How does a binder grip a greasy patch that has charged groups at its edge? The target, acyl carrier protein from Pseudomonadota, poses this problem at a site where helical valines and loop phenylalanines lie beside acidic side chains. The structures and binding effects described here may be plausible, but all are computed predictions, not measurements.

Target sequence: MNASDLDKVRGFVAGMLRDHDDHGAFSDSESLIKVGRLDSLSVVKLVTFLEGDFAVDFGEVEFDPQRLDSVNGIAAVIEEYRALH

Starting nanobody: QVQLVESVGGLVQPGDSLRLSCAASGPKFRGYSIAWFRQVPGKEREFVSHIHITGLTQYADSVEGRFTISRDSAKRTVYLQMNTLAPEDTAAYYCAAIRPTVDLDIRPSDMESWGQGTLVTVSS

Here is the predicted structure of the unmutated complex.
């Protein structure tokens, strides 16, 4: 994944966290959903972002919240979809 | 193309329960959110319930607390458990599929595929 795409993912995550009044720093490997920094509506927004901005099709890549739990996990889902095509 | 088939409905008494199923076939069904609508003759289809691919559920006010939507991905099936049925629940019930959205205003015009409908009659 190129640096521009990864920055887009980081920016989206930061935006969702700010919407929850969470201004804390996060690393690419840090858990976001499991630890409660993002809620279930945030996961719906994340799915929509991945479909809109990265053309990920969750009919082809199984939805699994454990895989979407960090920036690195999100990046891996995008890369898996790209590899199928 | 997702294809949707509702289970057979039925005639029930007030206070009874009934479970409808919506069987999905075709590629990529896991990527679709599923909604239930119902229609009384001469009226528009009205929203009943919705389940997002993430598992988030929504209900119309008129059914909340009485109806439960669920998904069994292994069986490619969405269920609508209808408890405490009343004569006003009499309608043709339709399942429908839509690409996932954050918009919680689920309208019939947004649906991409429809089942054929199944009649539920609650005697008066």
């Amino acid at each position: 994944m190129n640096a521009s795409d990864l920055d887009k993912v980081r920016g989206f995550v930061a935006g969702m966290l700010r919407d929850h009044d969470d201004h804390g720093a996060f690393s690419d490997s840090e858990s976001l959903i499991k630890v409660g920094r993002l809620d279930s509506l945030s996961v719906v927004k994340l799915v929509t972002f991945l479909e809109g901005d990265f053309a990920v099709d969750f009919g082809e890549v199984e939805f699994d919240p454990q895989r979407l739990d960090s920036v690195n996990g999100i990046a891996a889902v995008i890369e898996e979809y790209r590899a199928l095509h | 193309q997702v294809q949707l088939v509702e289970s057979v409905g039925g005639l029930v008494q007030p206070g009874d329960s009934l479970r409808l199923s919506c069987a999905a076939s075709g590629p990529k069904f896991r990527g679709y959110s599923i909604a239930w609508f119902r229609q009384v003759p001469g009226k528009e289809r009205e929203f009943v319930s919705h389940i997002h691919i993430t598992g988030l559920t929504q209900y119309a006010d008129s059914v909340e607390g009485r109806f439960t939507i669920s998904r069994d991905s292994a069986k490619r099936t969405v269920y609508l458990q209808m408890n405490t049925l009343a004569p006003e629940d009499t309608a043709a019930y339709y399942c429908a599929a839509i690409r996932p959205t954050v918009d919680l205003d689920i309208r019939p015009s947004d649906m991409e595929s429809w089942g054929q409908g199944t009649l539920v009659t609650v005697s008066s």

Numbering is sequential along each chain, not by an antibody scheme. Of the binder's three recognition loops, CDR2 covers the nonpolar patch: its His52, Ile53, Thr54 and Leu56 together meet target Val43, Val44, Val47, Phe58 and Phe63. In CDR1, Lys28 forms salt bridges with target Asp57 and Glu60. In CDR3, Arg99 pairs with target Glu51, while Val102 rests against target Val44, Lys45 and Thr48. Every swap below is in the binder, and each candidate is built from, and compared with, the best design so far.

Q: What does Glu112Asp in CDR3 do?

A: Predicted binding is about the same, and the swap is not kept. It shortens an acidic side chain that has no lasting contact with the target at either length.

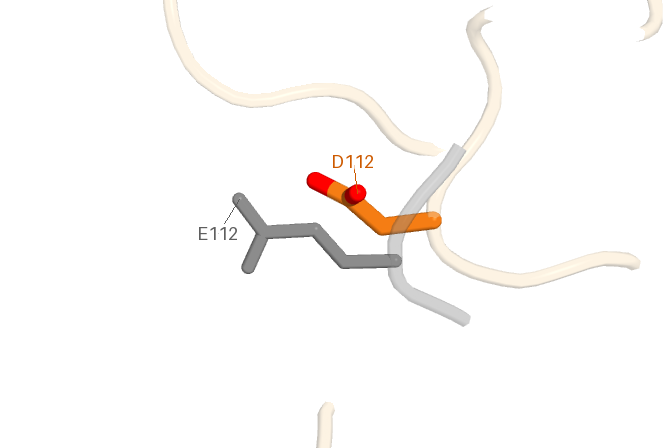
Glu112Asp, with the old side chain gray and the new one orange; target residues, blue in close-ups, are too distant to appear here. In every panel, a dashed line is a polar contact in that particular model; the discussion ignores those that don't recur across predictions.

Q: What about Arg30Phe and Gly31Ser in CDR1, with Thr54Ile in CDR2?

A: This candidate is far less likely to bind, by the model, and is dropped. Arg30 and Gly31 only skimmed the target loop around Phe58, whereas Thr54 sat against target Val43, Val44 and Phe63. Isoleucine could crowd that spot, but the candidate cannot be placed reliably on the target, and no single swap can be blamed.

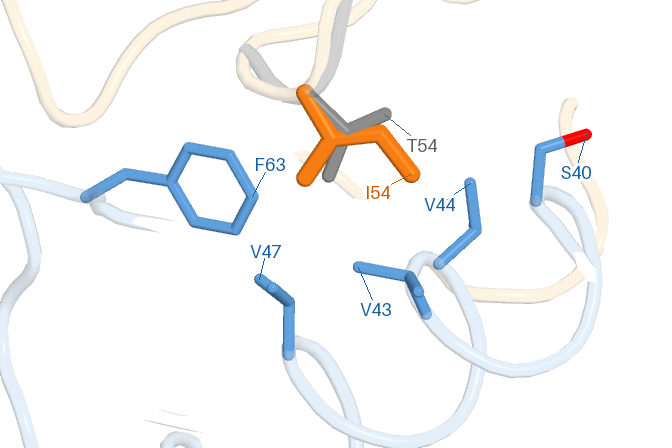
Thr54Ile, overlaid on the earlier design's pose, near target Val43, Val44, Val47 and Phe63.

Q: How does Gly31Gln fare alone?

A: It is predicted to weaken binding greatly, so glycine stays. Gly31 lay lightly against target Phe58 and Gly59, and with glutamine no dependable binding geometry emerges. There may be no room for a side chain, or CDR1 may need a backbone shape that only glycine adopts easily.

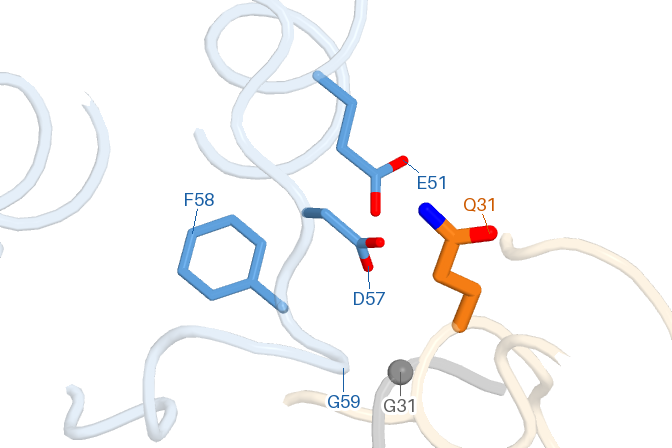
Gly31Gln beside target Glu51, Asp57, Phe58 and Gly59.

Q: What happens when Arg30Glu reverses a charge in CDR1?

A: The candidate is about as likely to bind, by the model, and the starting design stands. Arginine brushed target Phe58, Gly59 and Glu62, while glutamate brushes only Phe58. Binder His52 also gains contact with target Val47. The charge at position 30 seems to matter little in this design.

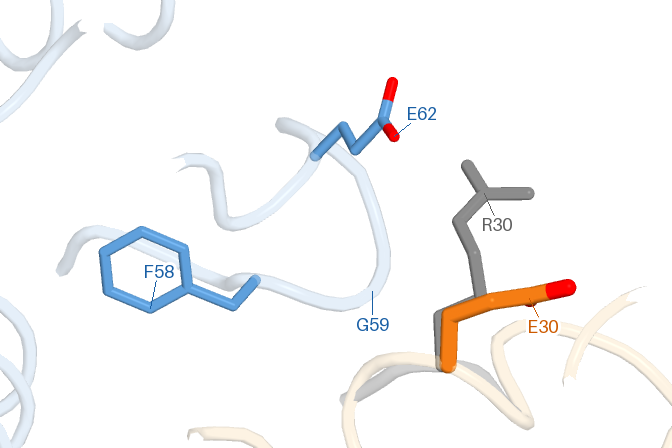
Arg30Glu near target Phe58, Gly59 and Glu62.

Q: And Ile98Leu, near the start of CDR3?

A: This is expected to be a stronger binder, and it becomes the best design so far. Neither side chain makes a stable target contact, although binder His52 now reaches target Val47. That contact also appeared with Arg30Glu, to no benefit, so it is a poor explanation. Moving the side chain's branch point may help CDR3 settle.

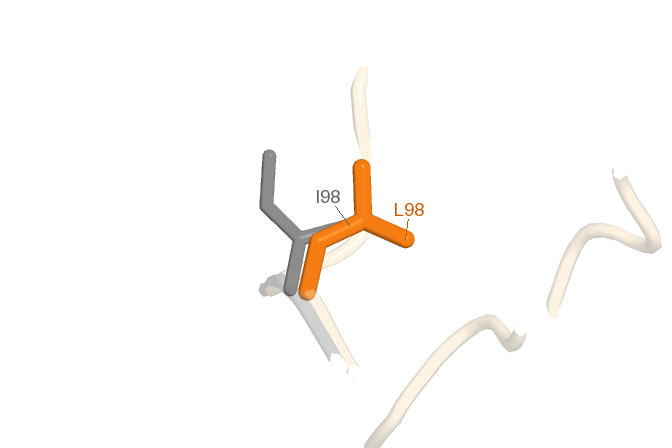
Ile98Leu, with no target residue near enough to draw.

Q: What comes of Gly31Val, His52Lys and Val102Phe, one in each loop?

A: Together they are predicted to weaken binding sharply, and none is kept. His52 had lain against target Val44 and Val47, and Val102 against target Val44 and Lys45; now the complex is uncertain. A charge on the valine patch or an oversized ring could be responsible, though losing Gly31 might be enough.

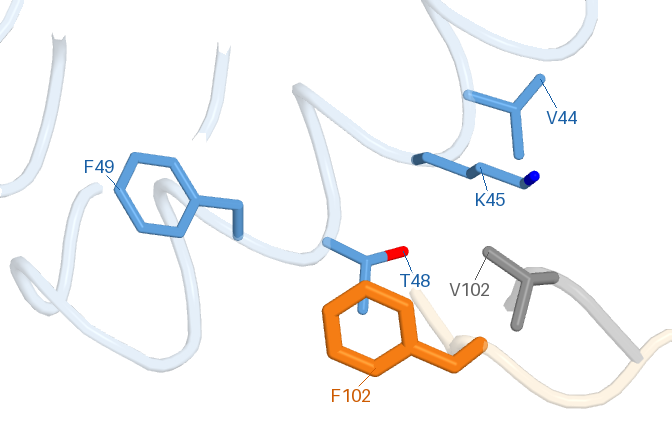
Val102Phe, overlaid on the earlier design's pose, by target Val44, Lys45, Thr48 and Phe49.

Q: What is the effect of Thr101Ser in CDR3?

A: The candidate is less likely to bind, by the model, and is set aside. Serine keeps the hydroxyl and gives up a methyl group. Both residues only graze target Val44 and Thr48, so the contacts do not explain the loss.

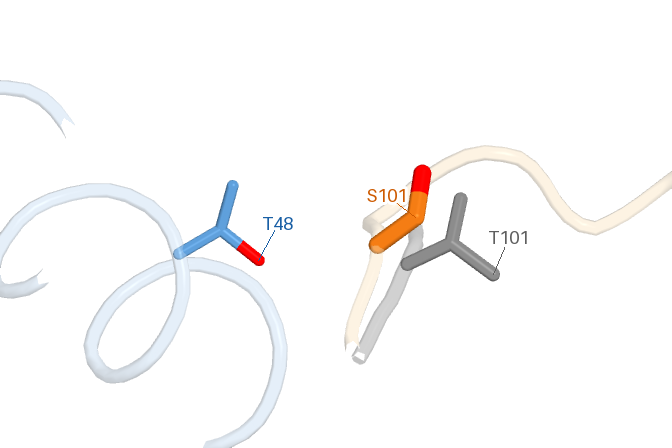
Thr101Ser next to target Thr48.

Q: What if Thr101Ser comes with Met111Leu, also in CDR3?

A: The pair is predicted to strengthen binding, and both swaps carry forward. Ser101 now sits against target Thr48 and Glu51 and hydrogen-bonds to the latter, while binder Val102 leaves target Val44 and Lys45. Position 111 has no steady hold on the target before or after. Since serine alone was unfavorable, Leu111 appears to help indirectly, perhaps by repositioning the loop.

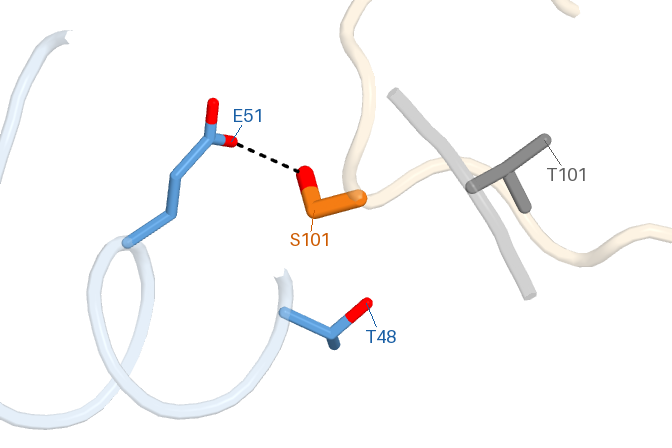
Thr101Ser with target Thr48 and Glu51.

Q: What does Ser101Pro do to this loop?

A: A much weaker binder is expected, so serine remains. Proline has neither a hydroxyl nor a backbone NH to donate, and the hydrogen bond to target Glu51 disappears, leaving only glancing contact with target Val44 and Thr48. Binder Pro100 also loses target Val47, suggesting that consecutive prolines bend the loop unfavorably.

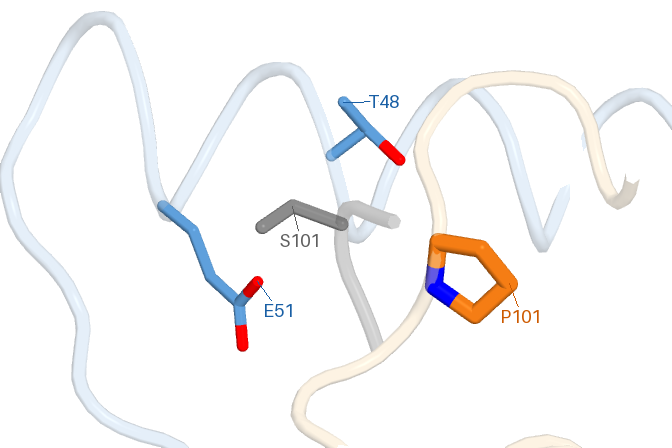
Ser101Pro beside target Thr48 and Glu51.

Q: How do Arg30Pro, Ile53Val and Ser101Arg fare together?

A: By the model, this candidate is far less likely to bind, and it is discarded. Arg30 had by now formed a salt bridge with target Glu62, Ile53 covered target Val47, Phe58 and Phe63, and Ser101 bonded to target Glu51. Removing the charge, trimming the hydrophobe or enlarging the serine could each hurt, but there is no trustworthy structure to distinguish them.

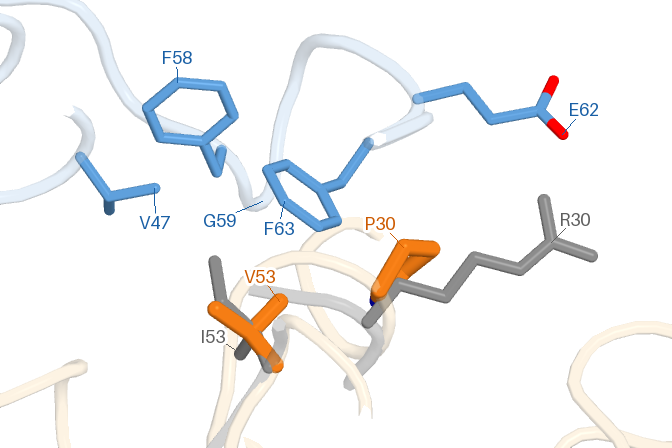
Arg30Pro and Ile53Val with target Val47, Phe58, Glu62 and Phe63.

Q: What about Arg30Tyr and Gly31Asp, with Leu56Ile in CDR2?

A: They are predicted to weaken binding severely and are not adopted. No convincing complex forms in the model. Tyrosine cannot replace the salt bridge to target Glu62, aspartate brings negative charge toward an acidic loop, and isoleucine reshapes a side chain that touched target Val44. The earlier Gly31Gln result makes the lost glycine a likely contributor.

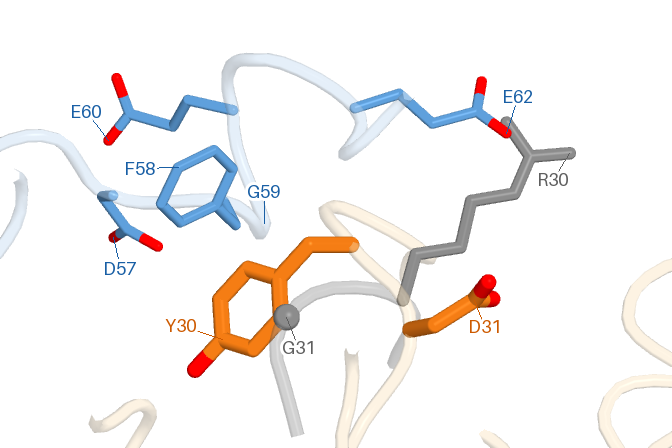
Arg30Tyr and Gly31Asp, overlaid on the earlier design's pose, near target Asp57, Phe58, Gly59, Glu60 and Glu62.

Q: What follows from Arg99Asn and Leu104Val in CDR3?

A: The result is expected to be a far weaker binder, and neither swap is retained. Arg99 bridged target Glu51 and Asp57, and Leu104 leaned on target Val44. The new binding geometry is unresolved, but short, neutral asparagine cannot make those salt bridges. That is a plausible cause, though the smaller valine may contribute.

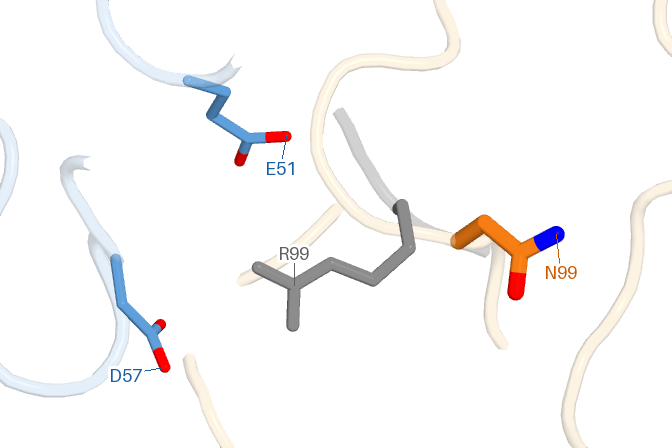
Arg99Asn, overlaid on the earlier design's pose, with target Glu51 and Asp57.

Q: What of Thr57Ile in CDR2, with Pro100Gln and Leu111Met in CDR3?

A: This candidate is more likely to bind, by the model, and becomes the best design so far, with the original methionine restored. Gln100 keeps proline's contacts with target Val47 and Glu51 and adds hydrogen bonds to target Thr48 and Glu51, partners well suited to an amide. Binder Ser101 gives up its bond to Glu51, Val102 regains target Val44 and Lys45, and Lys28 settles against target Asp57. Binder positions 57 and 111 make no lasting contact, so glutamine is the most visible explanation, although it is not tested alone.

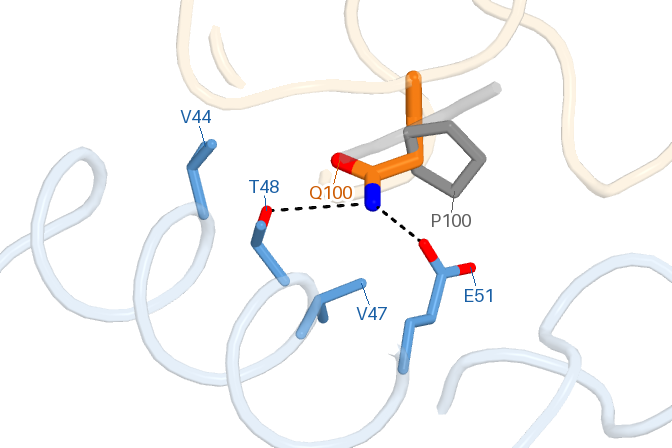
Pro100Gln among target Val44, Val47, Thr48 and Glu51.

Q: How does the design respond to Arg30Tyr, Leu56Ile and Ser101Thr?

A: Binding is predicted to weaken greatly, so the swaps are left behind. Where Arg30 met only target Gly59, Tyr30 lies along Gly59 through Glu62 and forms a backbone-to-backbone hydrogen bond with Gly59. Binder Ser73 gains a bond to target Glu62. Ile56 keeps leucine's contacts with target Ser40 and Val44, and position 101 remains marginal. The contacts do not account for the loss, and a larger interface need not be a better one.

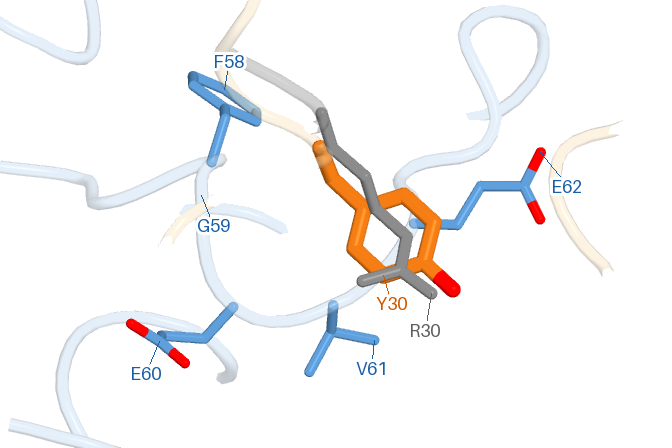
Arg30Tyr along the target loop from Phe58 to Glu62.

Q: What do Lys28Arg and Val102Ile do?

A: They make the candidate much less likely to bind, by the model, and are rejected. Arg28 preserves the salt bridges to target Asp57 and Glu60, but Ile102 loses target Val44 and Lys45 and hardly reaches Thr48. Binder Arg99 loses its bridge to target Glu51, and Gln100 its hold on target Val47 and Thr48. The extra carbon at 102 may displace CDR3, though the swaps are not separated.

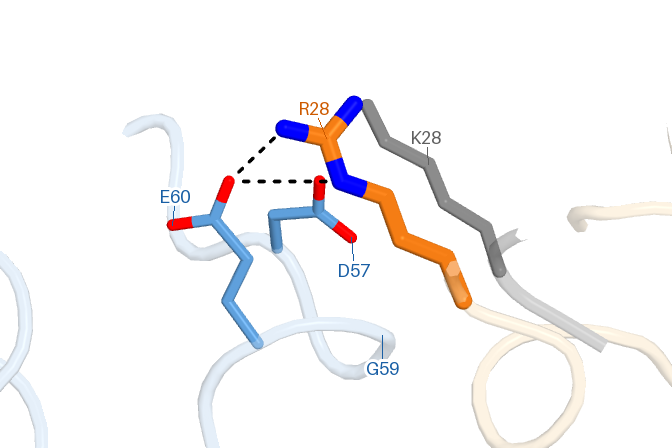
Lys28Arg with target Asp57, Gly59 and Glu60.

Q: And Ile53Leu in CDR2, with Leu104Glu in CDR3?

A: A far weaker binder is expected, and the pair is not kept. Ile53 touched target Phe58, and leucine adds Val47 and Phe63, but neighboring binder Thr54 loses target Val43 and Val44. Binder His52 and Ser101 gain contacts, while Lys28 fits less closely against target Asp57. Glu104 loses leucine's faint touch on target Leu41. Shifted CDR2 packing or an added negative charge near an acidic protein could be the cost.

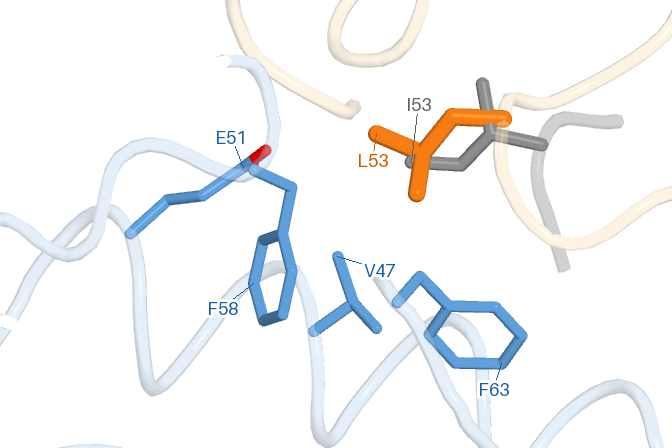
Ile53Leu near target Val47, Glu51, Phe58 and Phe63.

The best design overall carries Thr57Ile, Ile98Leu, Pro100Gln and Thr101Ser. It is expected to be a much stronger binder than the starting nanobody, and its interface is modelled with confidence.

Final sequence: QVQLVESVGGLVQPGDSLRLSCAASGPKFRGYSIAWFRQVPGKEREFVSHIHITGLIQYADSVEGRFTISRDSAKRTVYLQMNTLAPEDTAAYYCAALRQSVDLDIRPSDMESWGQGTLVTVSS

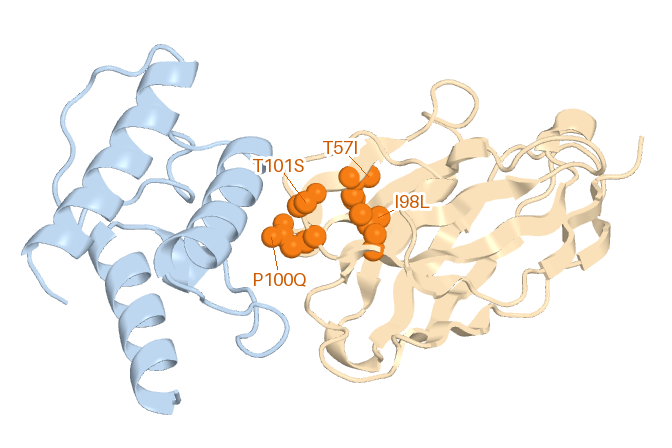
The final complex, with the target pale blue, the binder pale orange and the changed side chains as orange spheres.

For this target, the predictions favor modest side chains over the nonpolar patch and positive charges at its acidic edge. Binder His52, Ile53, Thr54, Leu56 and Val102 cover the target's valines and phenylalanines. Binder Lys28 pairs with target Asp57 and Glu60, Arg99 pairs with target Glu51 and Asp57, and Gln100 supplies hydrogen bonds to target Thr48 and Glu51. Away from the contacts, leucine is favored at binder position 98, and the value of serine at 101 depends on the rest of the loop.

The predictions argue most directly against glutamine in place of binder Gly31, where every candidate lacking glycine fares poorly, and against proline at 101. Less certainly, because these swaps come in groups, they disfavor extra bulk at 54 or 102, a charge at 52 or 104, and the loss of Arg99.